Side-chain swaps in a nanobody against an Enterococcus faecalis DUF3850 protein

A tyrosine on a helix, its ring surrounded by nanobody side chains, was the most distinctive residue of the site on the target, a DUF3850 domain-containing protein from Enterococcus faecalis. All structures and binding changes described here were computed predictions, not experimental observations.

The target sequence was: MAYWFEDNFEELDWELGGVLINAFNTNRSERSDFQDWLVDTTNYPIETLIRMKLFGYEVEKEPAIHELKILPEYFEAVVSGDKRFEIRKNDRNYKKGDILRLNEYQEGQYTGDVHVAEITYITDYAQQDGYVVLGIK

The starting nanobody was: QVQLQESGGGLVQAGGSLRLSCAASGSINGNYTMGWYRQAPGKLRELVAAIFNEEITNYADSVKGRFTISRDNAKNTVYLQMNSLKAEDTAVYYCNAELLKEDLHYAYWGQGTQVTVSS

Residues were numbered sequentially along each chain, not by an antibody scheme. The tyrosine, target Y74, met nanobody Y37, N96, E98 and A107. CDR2 lay against target F85, I87, Y125 and V133, while acidic CDR3 residues paired with target K69, K83, K89 and R92. Each variant was made from, and compared with, the best design so far, called the reference. All swaps were in the nanobody.

The first variant, N53P+D103E, had a strongly negative predicted effect. In CDR2, N53 had only grazed target A126, whereas D103 in CDR3 had formed salt bridges with target K69 and R92. The variant could not be placed reliably on the target. Glutamate kept the charge but extended its reach, and proline restricted the backbone, so either might have been responsible.

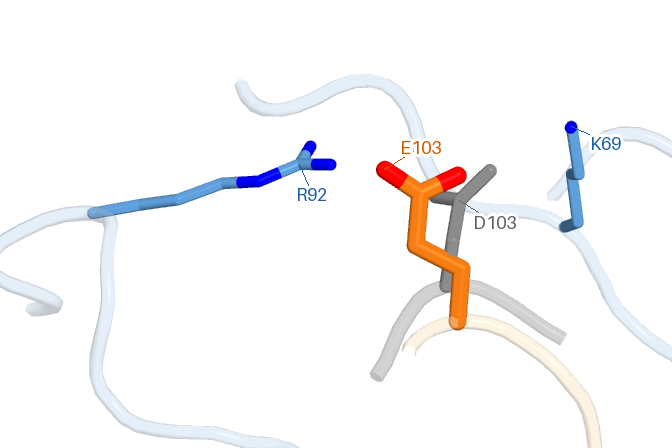
D103E is shown with target K69 and R92, with the old side chain gray, the new one orange and target residues blue. In every panel, a dashed line is a polar contact in that particular model; a bond that most other predictions lack is treated as absent in the text.

For E98M+A107P, the predicted effect was also strongly negative. Both CDR3 residues had rested against target Y74, and E98 had formed a salt bridge with target K83. No dependable pose emerged. Methionine could not supply the charge and proline may have distorted the loop, but their contributions could not be separated.

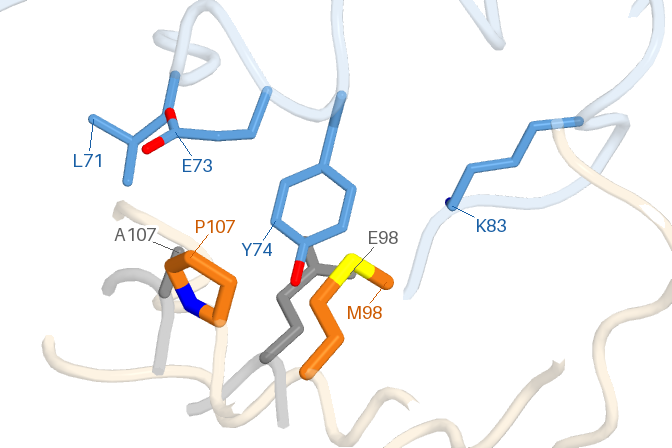
E98M and A107P are shown with target L71, E73, Y74 and K83.

E98Q alone had a large negative effect on predicted binding, again leaving no credible pose. Glutamine is nearly the size of glutamate but neutral. This suggested that pairing with target K83 outweighed any repulsion from nearby target E86.

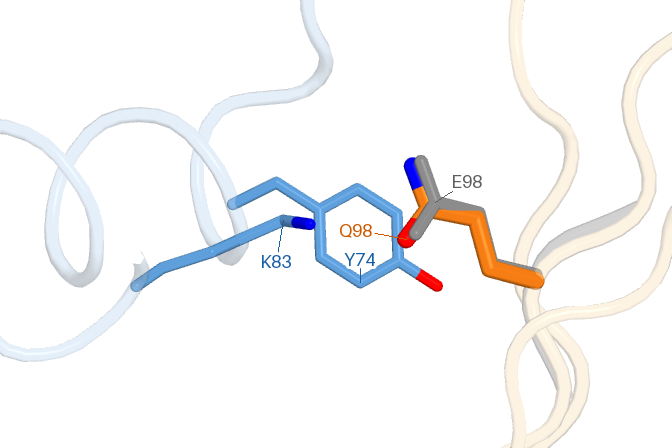
E98Q is shown beside target Y74 and K83.

The predicted effect of D103Y+A107L was sharply negative, and the complex could not be modelled with confidence. Tyrosine removed the charge that had faced target K69 and R92, while leucine added bulk where a small alanine had met target Y74. Lost pairing and crowding were both plausible causes.

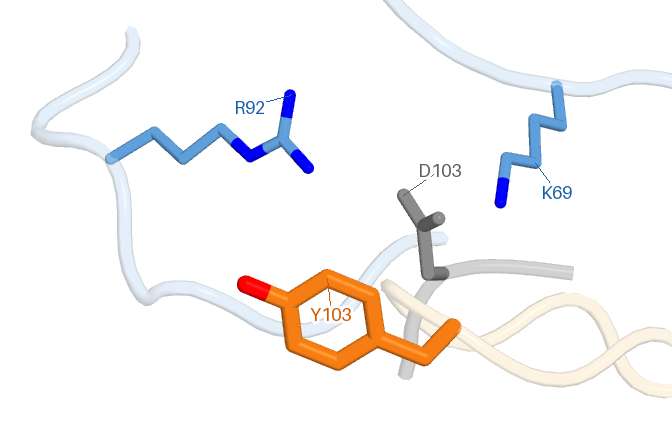
D103Y is shown with target K69 and R92, with the variant laid onto the reference pose.

With E98G, the predicted effect was heavily negative and the pose uncertain. Glycine gave up both the packing against target Y74 and the salt bridge to K83. The methionine, glutamine and glycine variants all lacked a carboxylate here, the simplest explanation for their shared result.

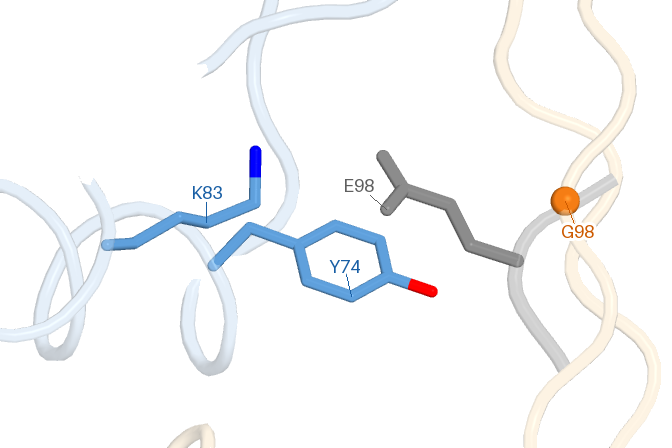
E98G is shown next to target Y74 and K83.

F52P+Y106F had a positive predicted effect and became the reference. In CDR2, F52 had contacted target I87, A126 and V133, whereas the compact proline sat against F85 and I87. Position 106 in CDR3 only brushed target L71 and Y74, with or without its hydroxyl. Elsewhere, nanobody N53 gained a hydrogen bond to the backbone of target Y125, and nanobody L47 reached target A77. Nanobody L100 left target I87 and Y131, losing a backbone hydrogen bond, and settled against R88. Proline may have reseated CDR2, although neither swap was tested alone.

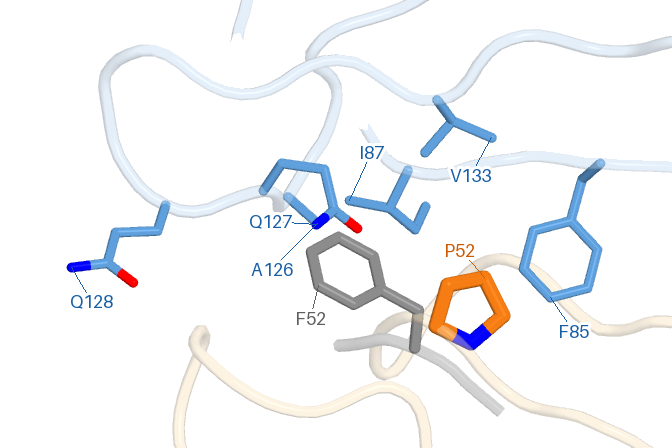
F52P is shown among target F85, I87, A126, Q127, Q128 and V133.

N53M+D103M produced a large negative predicted effect. In the new reference, N53 had hydrogen-bonded to target Q127 and the Y125 backbone and had touched A126, while D103 had held no consistent contact. The variant yielded no trustworthy pose. Methionine could not replace the amide's hydrogen bonds, but removing the acid from a basic neighbourhood might also have mattered.

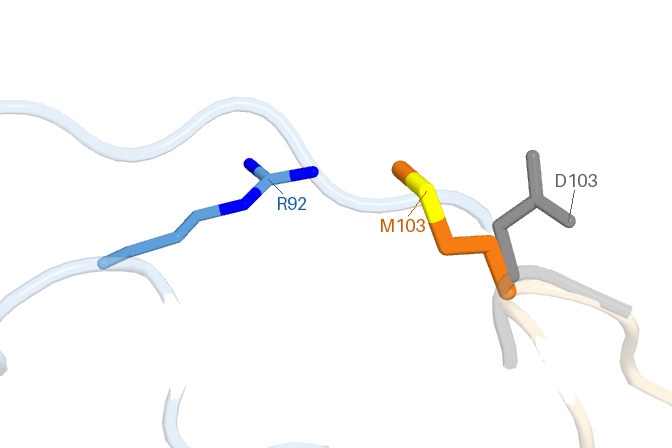
D103M is shown near target R92, with the variant laid onto the reference pose.

The predicted effect of A50P was strongly negative. This alanine at the start of CDR2 had lain against target F85, and with proline no reliable pose was found. Proline lacks a backbone NH and may have disturbed the strand supporting the loop.

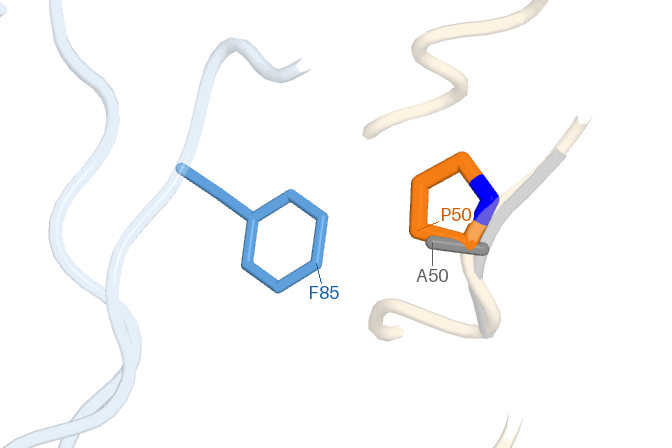
A50P is shown with target F85, with the variant laid onto the reference pose.

For E55H, the predicted effect was positive, and the swap was carried forward. The CDR2 glutamate had leaned on target Y125 without a salt bridge. Histidine kept that contact and also reached A126. A flat, largely neutral ring probably suited this aromatic surface better than a carboxylate.

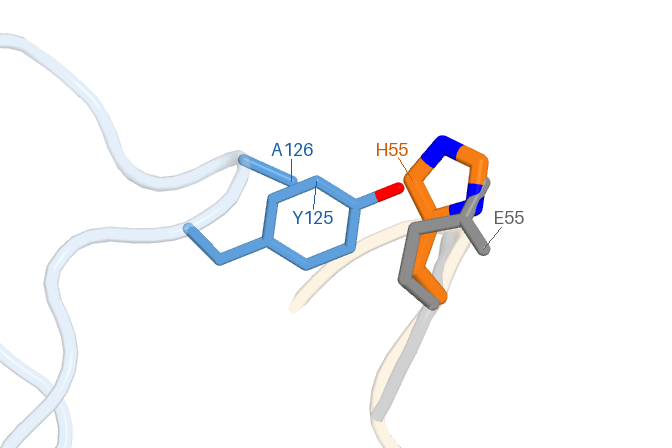
E55H is shown against target Y125 and A126.

Y59F left predicted binding essentially unchanged and was not retained. This CDR2 residue hydrogen-bonded to target R84 through its backbone both before and after, so its hydroxyl appeared dispensable. A salt bridge between nanobody D103 and target R92, evidently intermittent, was lost without apparent cost.

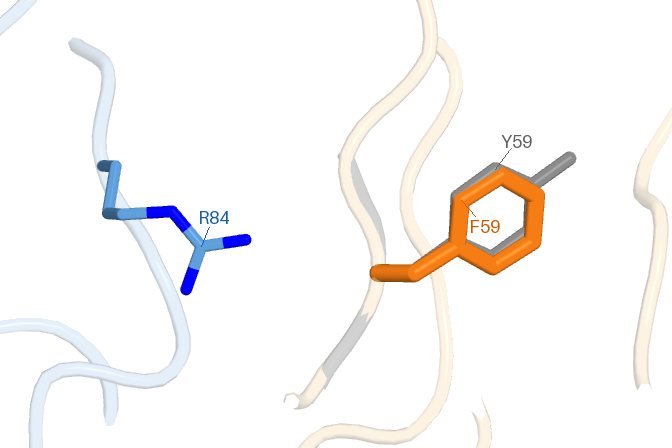
Y59F is shown beside target R84.

N31W+L100M gave a positive predicted effect and replaced the reference. In CDR1, N31 had made a backbone hydrogen bond to target Q128, whereas tryptophan lay against both Q127 and Q128. In CDR3, methionine contacted target R88 as leucine had. Nanobody N53 lost its contacts with Q127, and the bridge from nanobody D103 to target R92 again disappeared. The broad indole ring may have added useful packing, but the gain could be assigned only to the pair.

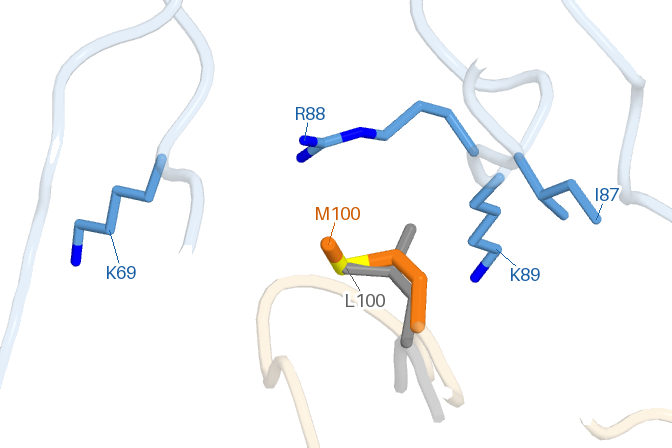
L100M is shown with target K69, I87, R88 and K89.

The predicted effect of N53I was negative. Asparagine had hydrogen-bonded to the backbone of target Y125 and touched A126, while isoleucine merely rested on Y125. Nanobody P52 gained contact with target V133, and nanobody E102 stopped packing against target K89. Hydrophobic contact apparently did not make up for the missing hydrogen bond.

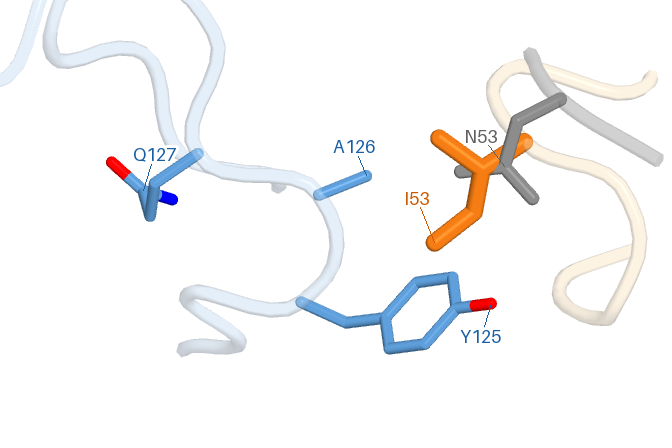
N53I is shown with target Y125, A126 and Q127.

A97V likewise had a negative predicted effect. Either side chain at this CDR3 position made only marginal contact with target Y74. Nanobody W31 gained contact with target I87, but nanobody H105 lost a hydrogen bond to the backbone of target L71. Local contacts did not explain the result, though the branched valine may have shifted the loop.

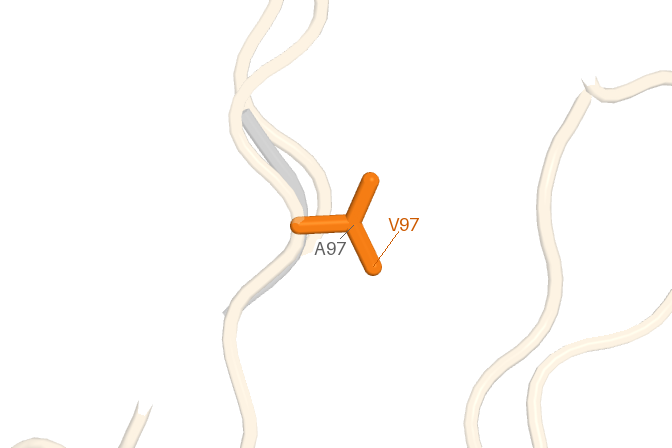
A97V is shown with no target residue close enough to be drawn.

Restoring glutamate with H55E had a negative predicted effect. Both residues lay against target Y125, so the contacts alone offered no explanation. The result nevertheless agreed with the earlier forward swap and supported a preference for histidine over an acid here.

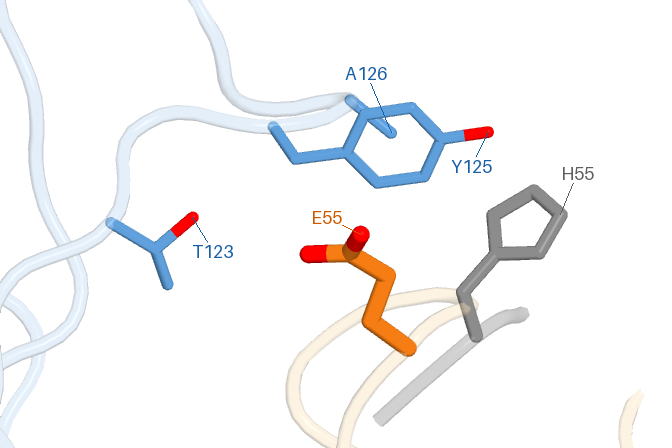
H55E is shown near target T123, Y125 and A126.

For Y59L+E98Q, the predicted effect was strongly negative. L59 preserved the backbone hydrogen bond to target R84. Q98 still lay against target Y74 and was free of the charge repulsion with E86, but it lost the salt bridge to K83. Nanobody H105 also lost its bond to the backbone of target L71. Given its earlier effect alone, E98Q was the likelier cause, although Y59L may have contributed.

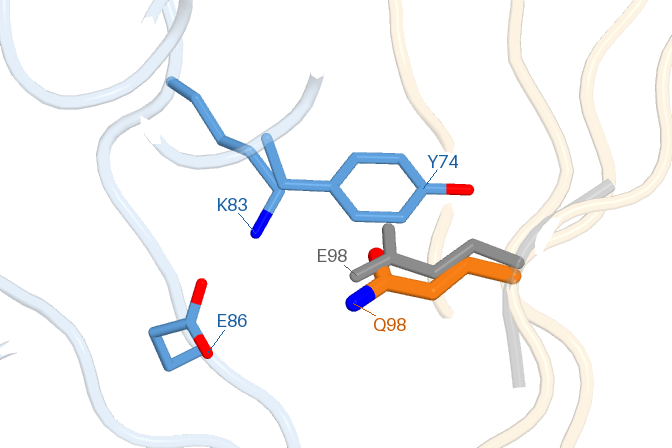
E98Q is shown with target Y74, K83 and E86.

The best design carried N31W+F52P+E55H+L100M+Y106F. Its predicted improvement over the start was large, and its interface was modelled with confidence.

Its sequence was: QVQLQESGGGLVQAGGSLRLSCAASGSINGWYTMGWYRQAPGKLRELVAAIPNEHITNYADSVKGRFTISRDNAKNTVYLQMNSLKAEDTAVYYCNAELMKEDLHFAYWGQGTQVTVSS

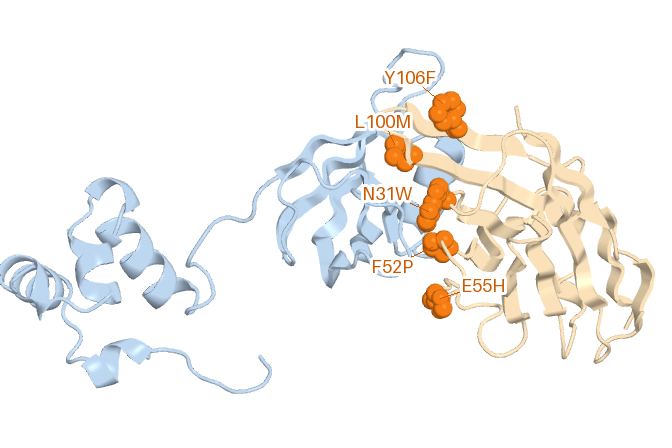
The final complex is shown with the target pale blue, the nanobody pale orange and side chains that differ from the start as orange spheres.

Overall, the predictions favored a binder that enclosed target Y74 with Y37, N96, H105 and A107 and, most clearly, kept glutamate at 98 opposite target K83. Target F85 and I87 were covered by compact nonpolar residues, binder A50 and P52, while N58 and the backbone of position 59 hydrogen-bonded to the target's D82 to R84 stretch. Around target Y125, the preferred residues were a hydrogen-bonding asparagine at 53 and histidine at 55. Binder E102 paired with target K89, and W31 against target Q127 and Q128 was favored together with M100 against R88. The swaps to avoid were neutral residues at 98, proline at 50, isoleucine at 53, glutamate at 55 and valine at 97. Replacements of D103 and A107 also fared poorly in the predictions, though they were only ever tested alongside another swap.